User: The target is polyguluronate lyase, or possibly one domain of it.

Target sequence: MTLTRKRGLTAALTATALLVGSMVVGGSGAAAAEPCDYPAQQLDLTDWKVTLPIGSSGKPSEIEQPALDTFATAPWFQVNAKCTGVQFRAAVNGVTTSGSGYPRSELREMTDGGEEKASWSATSGTHTMVFREAFNHLPEVKPHLVGAQIHDGDDDVTVFRLEGTSLYITKGDDTHHKLVTSDYKLNTVFEGKFVVSGGKIKVYYNGVLQTTISHTSSGNYFKAGAYTQANCSNSSPCSSSNYGQVSLYKLQVTHS

Starting nanobody, numbered sequentially along its chain: QVQLVEYGGGSVQAGGYLRLSCVASGSNFSDDLMGWYRQAPGKERELVASILGGLSPVYADSVKGRFTISRDNAKNTVYLQMNSLKPEDTAVYYCAAREWKEPDIYYWGQGTQVTVSS

Predicted starting complex, target first:
Amino acid sequence: MTLTRKRGLTAALTATALLVGSMVVGGSGAAAAEPCDYPAQQLDLTDWKVTLPIGSSGKPSEIEQPALDTFATAPWFQVNAKCTGVQFRAAVNGVTTSGSGYPRSELREMTDGGEEKASWSATSGTHTMVFREAFNHLPEVKPHLVGAQIHDGDDDVTVFRLEGTSLYITKGDDTHHKLVTSDYKLNTVFEGKFVVSGGKIKVYYNGVLQTTISHTSSGNYFKAGAYTQANCSNSSPCSSSNYGQVSLYKLQVTHS
Amino acid sequence: QVQLVEYGGGSVQAGGYLRLSCVASGSNFSDDLMGWYRQAPGKERELVASILGGLSPVYADSVKGRFTISRDNAKNTVYLQMNSLKPEDTAVYYCAAREWKEPDIYYWGQGTQVTVSS
Repeated sequence: MTLTRKRGLTAALTATALLVGSMVVGGSGAAAAEPCDYPAQQLDLTDWKVTLPIGSSGKPSEIEQPALDTFATAPWFQVNAKCTGVQFRAAVNGVTTSGSGYPRSELREMTDGGEEKASWSATSGTHTMVFREAFNHLPEVKPHLVGAQIHDGDDDVTVFRLEGTSLYITKGDDTHHKLVTSDYKLNTVFEGKFVVSGGKIKVYYNGVLQTTISHTSSGNYFKAGAYTQANCSNSSPCSSSNYGQVSLYKLQVTHS
Repeated sequence: QVQLVEYGGGSVQAGGYLRLSCVASGSNFSDDLMGWYRQAPGKERELVASILGGLSPVYADSVKGRFTISRDNAKNTVYLQMNSLKPEDTAVYYCAAREWKEPDIYYWGQGTQVTVSS
């Protein structure tokens, strides 16, 4: 019987040794036991990804599950100093997507444990996002910041937009569709809610219906975080000290 | 089972006052919406006032400066102090609550009648 097992064990051991060199064991632990280390300990981010204002021009960094569960990057995406929520910051000199001239640190709704992009119909079922947030800081010169949105396959549908002290709910390109308040003070926590059913979007501020928007498209999804509505072409200084910031304290999406 | 029970309705002359209370049981709403709605005969139910967790109260324009909502989270109770009452405040007043994680589900009390005579 010839040696059909010619030290092939050596090759198998070599392959096993190569796998040992993998950086598989990063952190260790029970992420749920460390409430202030990662945004995913403060918010349920299972069905989210984040787009950041860093990375390559036209190709901002995006962090998906499962990496998102143990991810933070100061100052753009981190647990706040009080350990009560998550800070989202985007500076006017931040990296942007190819489809926008404005930087973001912003969650995009996913589904299937973060494996698939969310895409739902405005005319089928009920789709709800409730959130509690505060606008913390506005960019200079053009003090405009978006904190939450509904987007479809083509464009933003409706957003919460702060312009100075005026908080608006937008409708498509009508950025002033509904004035919520002209006296918003930075760091004031509020609750926003979108309820989409039967081709209508009901938008609430602190439990009060503000507007109802007709919308019948498919391909919709929620977004929440900081989407700074200024950049280095329309704001100065062009530096990381010039930024929009949102804190997000509660976030829940339901589909029924 | 979640239940909301209103107290303090009744009849009063215009310019008078009433204080409503609503006690919730079966869930804790301390971090959630509690509020008051009213429905006059032949009209839709409308928001009067609401309070969300530790956030500032919200009022309908028709009651601002006259009505004050407050809550006692230890008693799971919301109050409505109604001052300077007018005949148009006549309605059935309903307590409402909504858990923030179930944003589409409102719990309602049975309502309490408020009648303001001129």

Every structure and binding outcome here is a prediction from modelling, not a measurement.

Does combining D31K, D32G, L55Y and R98Q compromise binding relative to the starting design?

Expert: Yes, it severely compromises predicted binding. Originally, the binder's Asp31 in CDR1 forms salt bridges with target Arg132 and Lys250, Leu55 in CDR2 rests against Val189 and Phe190, and Arg98 in CDR3 pairs with Glu191. Asp32 has no steady partner. The variant cannot be placed reliably. Disrupted charge pairing is a plausible cause, but no single mutation can be blamed.

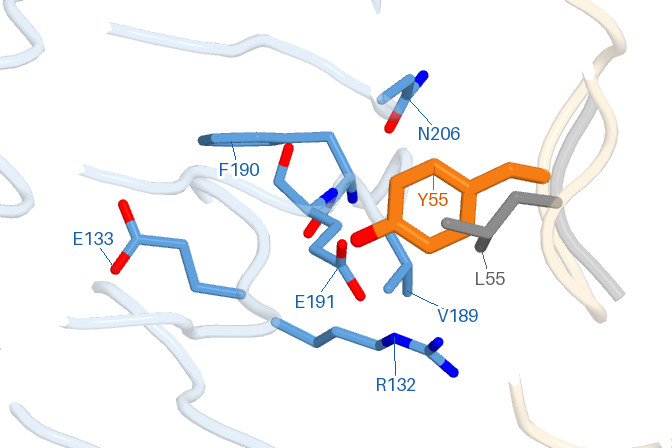
L55Y is overlaid on the earlier pose near target Val189 and Phe190, with the old side chain gray, the new one orange and target residues blue. Dashes in these pictures mark polar contacts in a single prediction; the text follows the consensus of the predictions, so the two can differ.

User: Is the D31Y variant worse at binding than the current lead, still the starting design?

Expert: Yes, it is predicted to be worse, and its position on the target is uncertain. Tyrosine is bulky and neutral, so it probably cannot replace the binder's aspartate between the positive charges of target Arg132 and Lys250.

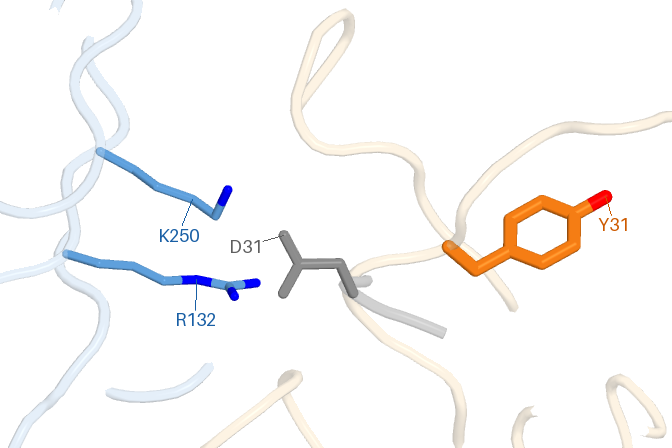
D31Y is overlaid on the earlier pose beside target Arg132 and Lys250.

User: How should the I105T variant be ranked against the current lead?

Expert: Above it in predicted binding, so it becomes the lead. Neither isoleucine nor the smaller, polar threonine makes steady target contact at this CDR3 position. Elsewhere, the binder's Leu52 gains contact with target Arg132, and Trp100 gains a backbone hydrogen bond to Gln252. The benefit may be indirect, through how the loop settles.

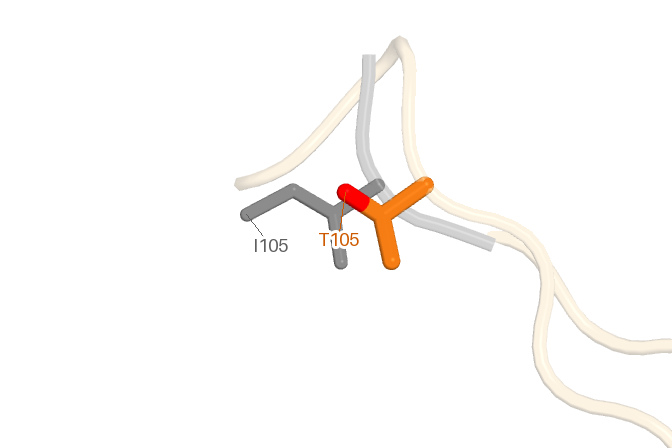
I105T is shown with no target residue close enough to draw.

User: Summarise the binding consequence of Y106Q.

Expert: Greatly reduced binding is predicted. The binder's Tyr106 in CDR3 only grazes target Gly207, yet with glutamine no dependable pose emerges. So faint a contact does not explain the loss, though the aromatic ring might support the loop's shape.

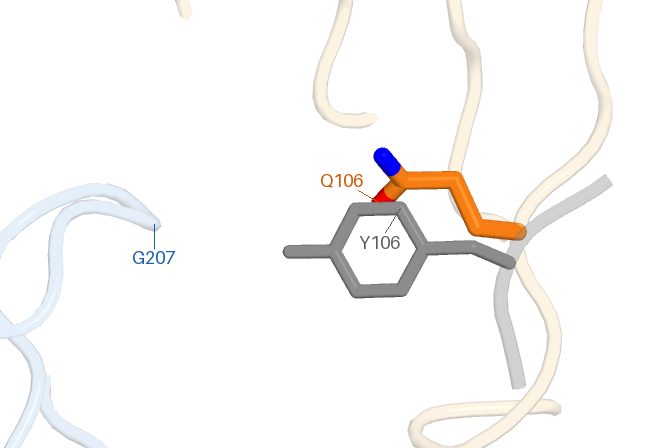
Y106Q is shown near target Gly207.

User: Would K101R likely compromise the binder's hold on the target?

Expert: Yes, the predicted hold is much weaker. The binder's Lys101 in CDR3 only brushes target Gln252, and the arginine variant has no reliable placement. The positive charge is retained, so the broader guanidinium group may be the difficulty, but the contacts leave this unexplained.

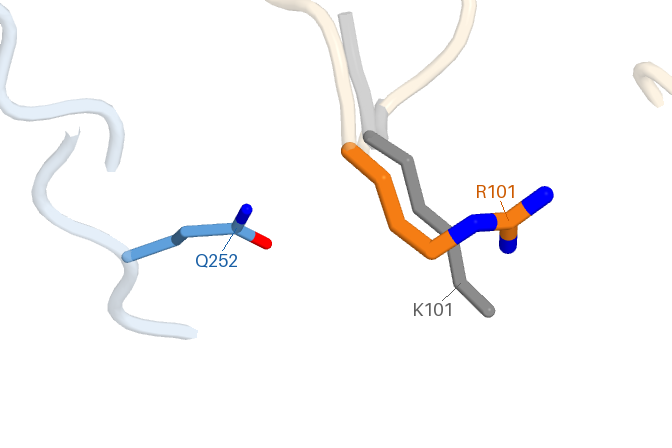
K101R is shown near target Gln252.

User: Say whether K101R together with P103W raises binding.

Expert: It doesn't; predicted binding falls sharply. In the lead, the binder's Pro103 in CDR3 lies against target Thr128 and Val130, with a backbone hydrogen bond to Lys193. The double variant finds no convincing pose. Since K101R is already damaging alone, this says little about the tryptophan itself.

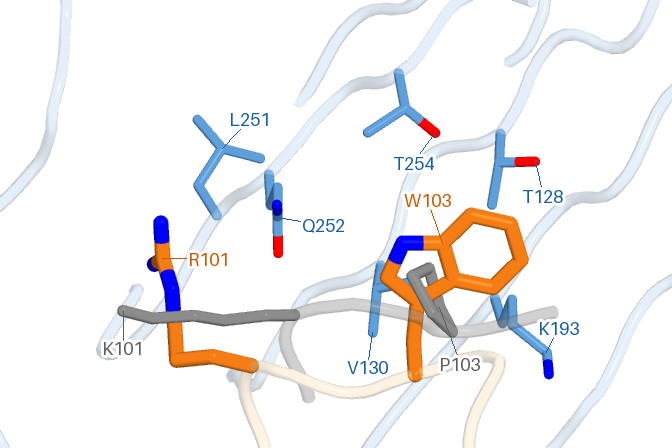
P103W and K101R are shown near target Thr128, Val130, Lys193 and Gln252.

User: Does P103W alone compromise binding relative to the current lead?

Expert: Yes, severely, according to the prediction, and again the pose is unresolved. Proline restrains the binder's backbone and offers a compact surface to the target's strands at Thr128 and Val130. Tryptophan removes that restraint and adds considerable bulk, either of which could disturb the fit and the bond to Lys193.

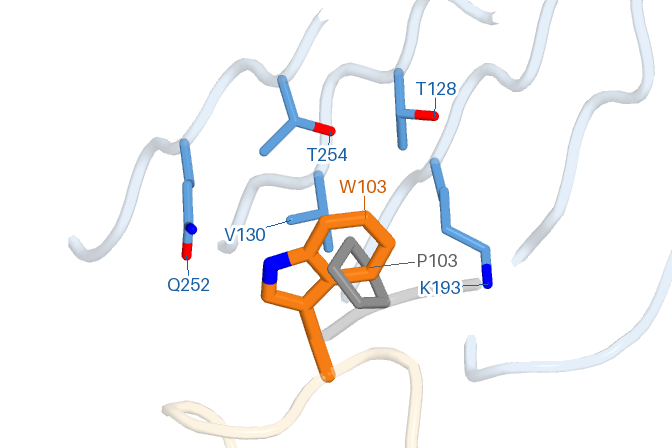
P103W is shown beside target Thr128, Val130 and Lys193.

User: Is the R98Y variant worse at binding than the current lead?

Expert: Yes, far worse in the prediction, with no trustworthy pose. The binder's Arg98 sits close to the like charges of target Arg132 and Lys193, but forms a salt bridge with Glu191. Tyrosine removes repulsion and attraction together, and the result suggests that the salt bridge is worth the awkward neighbours.

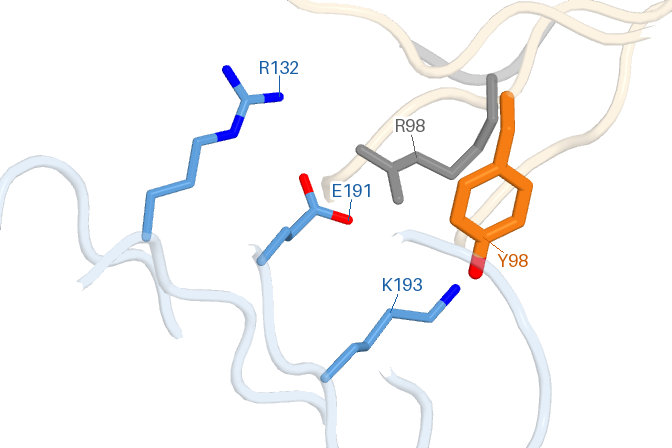
R98Y is overlaid on the earlier pose among target Arg132, Glu191 and Lys193.

User: How should the S50Q variant be ranked against the current lead?

Expert: Far below it in predicted binding. The binder's Ser50 in CDR2 lightly meets target Asn206 and Val208, whereas the glutamine variant cannot be docked with confidence. There may be room for only a short side chain here.

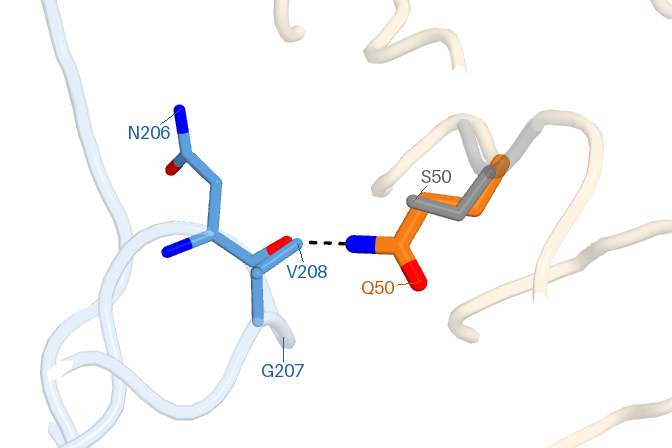
S50Q is shown near target Asn206, Gly207 and Val208.

User: Summarise the binding consequence of P57T.

Expert: Enhanced binding is predicted, so it joins I105T in the lead. The binder's Pro57 in CDR2 has no steady contact, and threonine only skims target Tyr205 and Asn206, but the pose shifts. Binder Ser56 gains a hydrogen bond to the backbone of target Val189, Leu33 moves from Gly207 to Asn206, and Leu52 reaches Phe190. Meanwhile, Asp31 loses its salt bridge to Arg132, and Leu55 leaves Val189. Removing proline may free CDR2 to seat itself better.

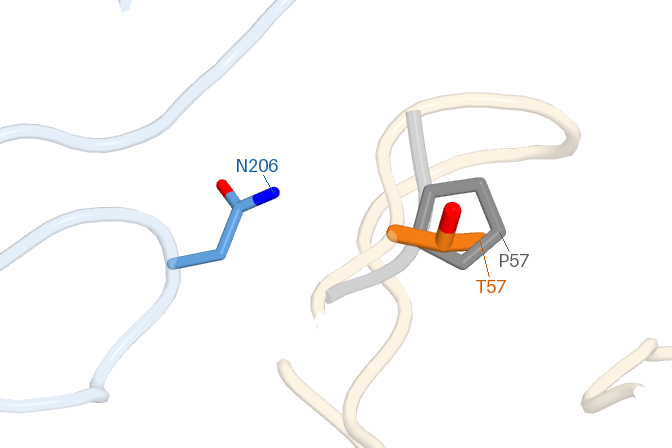
P57T is shown near target Asn206, with the old binder overlaid on the new pose.

User: Would G26S, S27D, T57I and D104N together likely compromise the binder's hold?

Expert: Unlikely; the hold is predicted to tighten, and all four carry forward. Binder positions 26 and 27 in CDR1 make no steady contact before or after, and Ile57 gives up threonine's faint contacts. In CDR3, Asp104 has a salt bridge with target Lys193 in the previous lead. The neutral Asn104 instead hydrogen-bonds to Thr128 and Lys193 and leans on Val195.

The pose shifts again. Binder Asp31 regains its salt bridge to target Arg132, Leu55 also meets Arg132, and Leu52 meets Asn206, while Leu33 and Ser50 let go of Asn206 and Leu47 leaves Val208. Asparagine seems suited to its partly polar, partly hydrophobic site, but the gain belongs to the group.

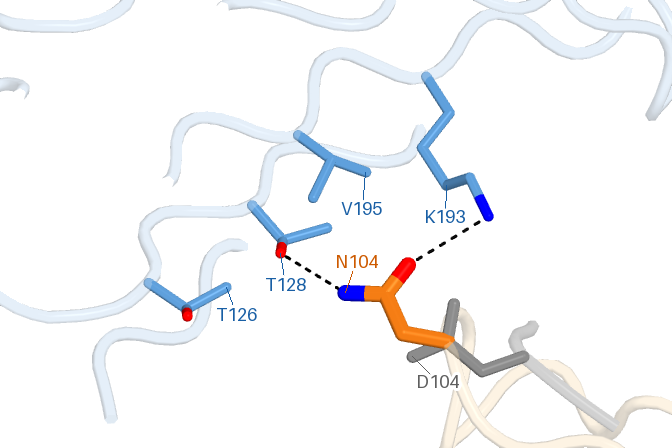
D104N is shown with target Thr128, Lys193 and Val195.

User: Say whether R98G with N104R raises binding.

Expert: It doesn't; it greatly lowers predicted binding and leaves the pose undetermined. Glycine cannot supply the binder's salt bridge to target Glu191, and arginine at 104 would put a long, positive side chain where asparagine bonds to Thr128 and Lys193. Either could hurt, and their effects are not separated.

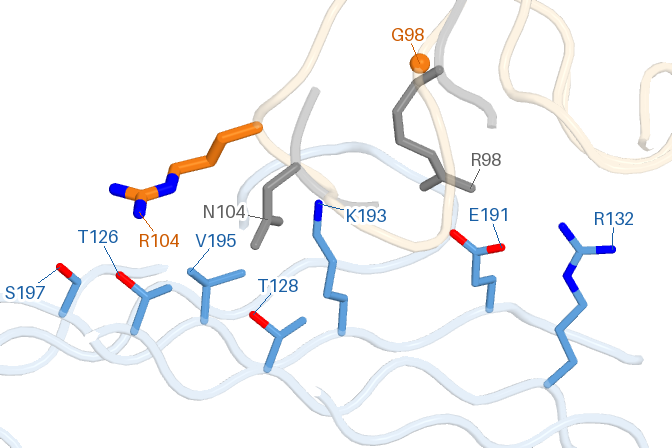
N104R and R98G are overlaid on the earlier pose near target Thr128, Arg132, Glu191 and Lys193.

User: Does D31A compromise binding relative to the current lead?

Expert: Yes, the predicted loss is large. The binder's Ala31 keeps the backbone hydrogen bond to target Arg132 but loses the salt bridges to Arg132 and Lys250. Binder Trp100 also loses its backbone bond to Gln252, although Ser56 gains a hydrogen bond to Asn206. Since small alanine and large tyrosine both do worse than aspartate, the negative charge is probably what matters.

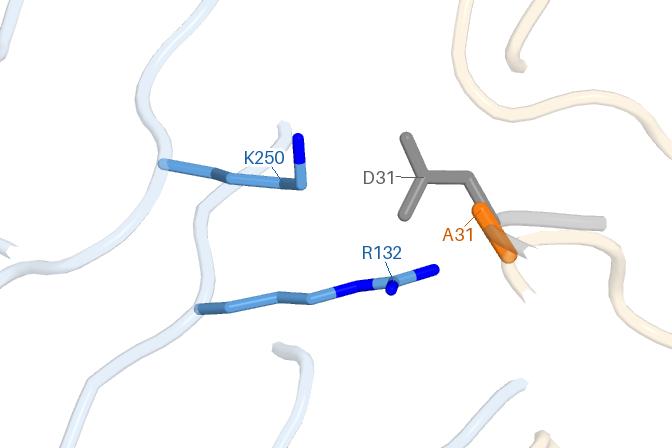
D31A is shown beside target Arg132 and Lys250.

User: Is the V58M variant worse at binding than the current lead?

Expert: Yes, it is predicted to be worse. The binder's Val58 in CDR2 sits against target Val208, and the longer methionine also reaches Tyr205 and Asn206. Binder Leu33 and Ser50 recover their contacts with Asn206, as does Leu47 with Val208, but Leu52 leaves Asn206, and Leu55 leaves Arg132 and Val189. The extra reach may come at the expense of the loop's overall fit.

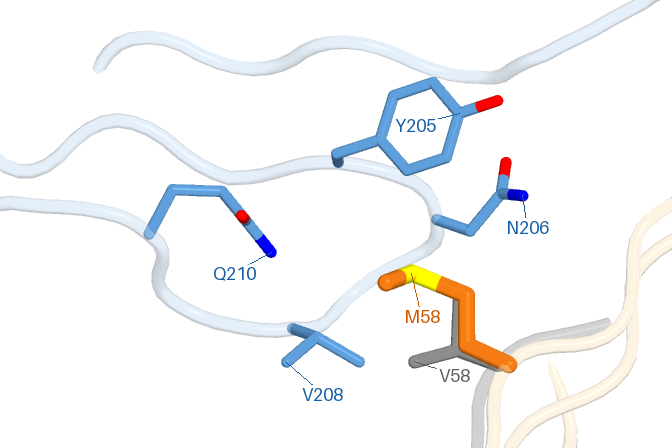
V58M is shown near target Tyr205, Asn206 and Val208, with the old binder overlaid on the new pose.

User: How should a variant with D31W, L33T, L52F and L55M be ranked against the current lead?

Expert: Far below it in predicted binding, with no credible placement. In the lead, the binder's Leu33 is just within reach of target Gly207, Leu52 contacts Glu191 and Asn206, and Leu55 covers Arg132, Val189 and Phe190. Losing the charge of Asp31 fits the earlier results there, but the other mutations cannot be judged individually.

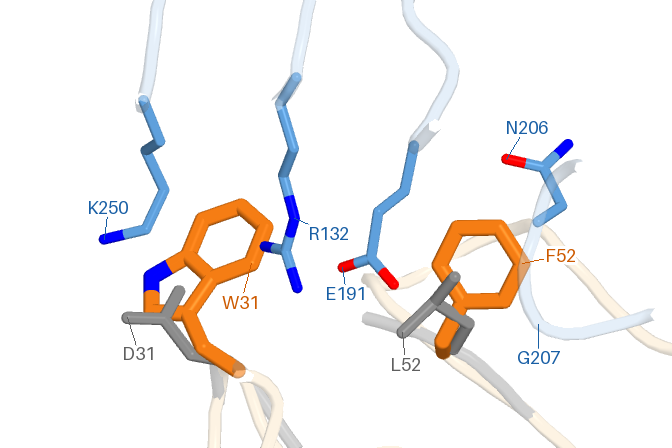
D31W and L52F are overlaid on the earlier pose near target Arg132, Glu191, Asn206 and Lys250.

User: Summarise the binding consequence of L55D with Y106F.

Expert: Enhanced binding is predicted, and both mutations enter the lead. The binder's Asp55 gives up leucine's contacts with target Arg132, Val189 and Phe190 and only brushes Thr188. Phe106 grazes Gly207 as tyrosine does, keeping the ring that glutamine lacks. Binder Leu33 gains contact with Asn206, Ser50 bonds to that residue's backbone, and Leu47 meets Val208. Leu52 and Ser56 lose packing against Asn206, and Trp100 against Glu191. The gain may come from this rearrangement, and neither mutation can be credited alone.

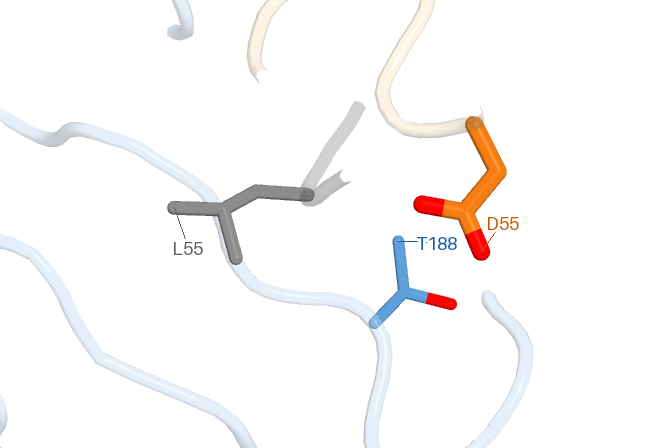
L55D is shown near target Thr188, with the old binder overlaid on the new pose.

User: Which design is best overall, and what does this target want from a binder?

Expert: The best is this last lead, which differs from the start by G26S, S27D, L55D, P57I, D104N, I105T and Y106F. It is predicted to bind far better, with a confidently modelled interface.

Final sequence: QVQLVEYGGGSVQAGGYLRLSCVASSDNFSDDLMGWYRQAPGKERELVASILGGDSIVYADSVKGRFTISRDNAKNTVYLQMNSLKPEDTAVYYCAAREWKEPNTFYWGQGTQVTVSS

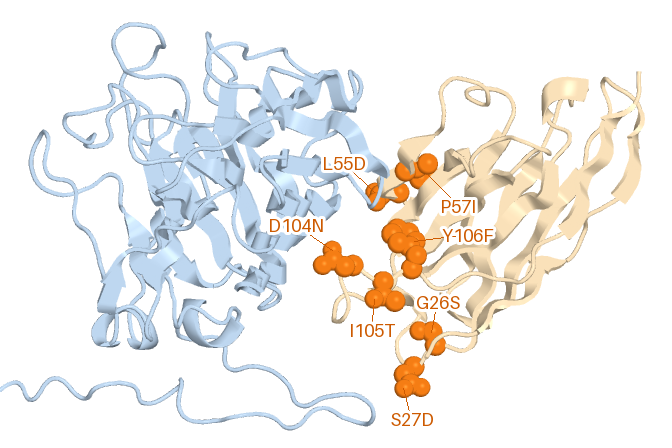
The final complex shows the target in pale blue and the binder in pale orange, with side chains that differ from the start as orange spheres.

The predictions favor complementary charges across the target's strands: aspartate at binder position 31, paired with Lys250 and bonded through its backbone to Arg132, and arginine at 98, paired with Glu191. In CDR3, Trp100, never varied here, spreads over target Val130 to Arg132 and Lys250 to Gln252. Compact Pro103 meets Val130, and both its backbone and the polar Asn104 hydrogen-bond to Lys193.

Around CDR2, the modelled interface favors small polar and modest hydrophobic side chains. Binder Ser50 and Ser56 hydrogen-bond to target Asn206, with Ser56 also bonding to the backbone of Val189. Leu52 covers Arg132 and Val189 to Glu191, Val58 meets Tyr205 and Val208, and Leu33 and framework Leu47 rest against Asn206 and Val208 respectively.

Positions with little direct contact matter too, as the predictions favor threonine at binder position 105, replacing proline at 57, and keeping lysine at 101 and an aromatic ring at 106. They argue against removing the charges at 31 and 98, or enlarging the side chains at 50, 58 and 103.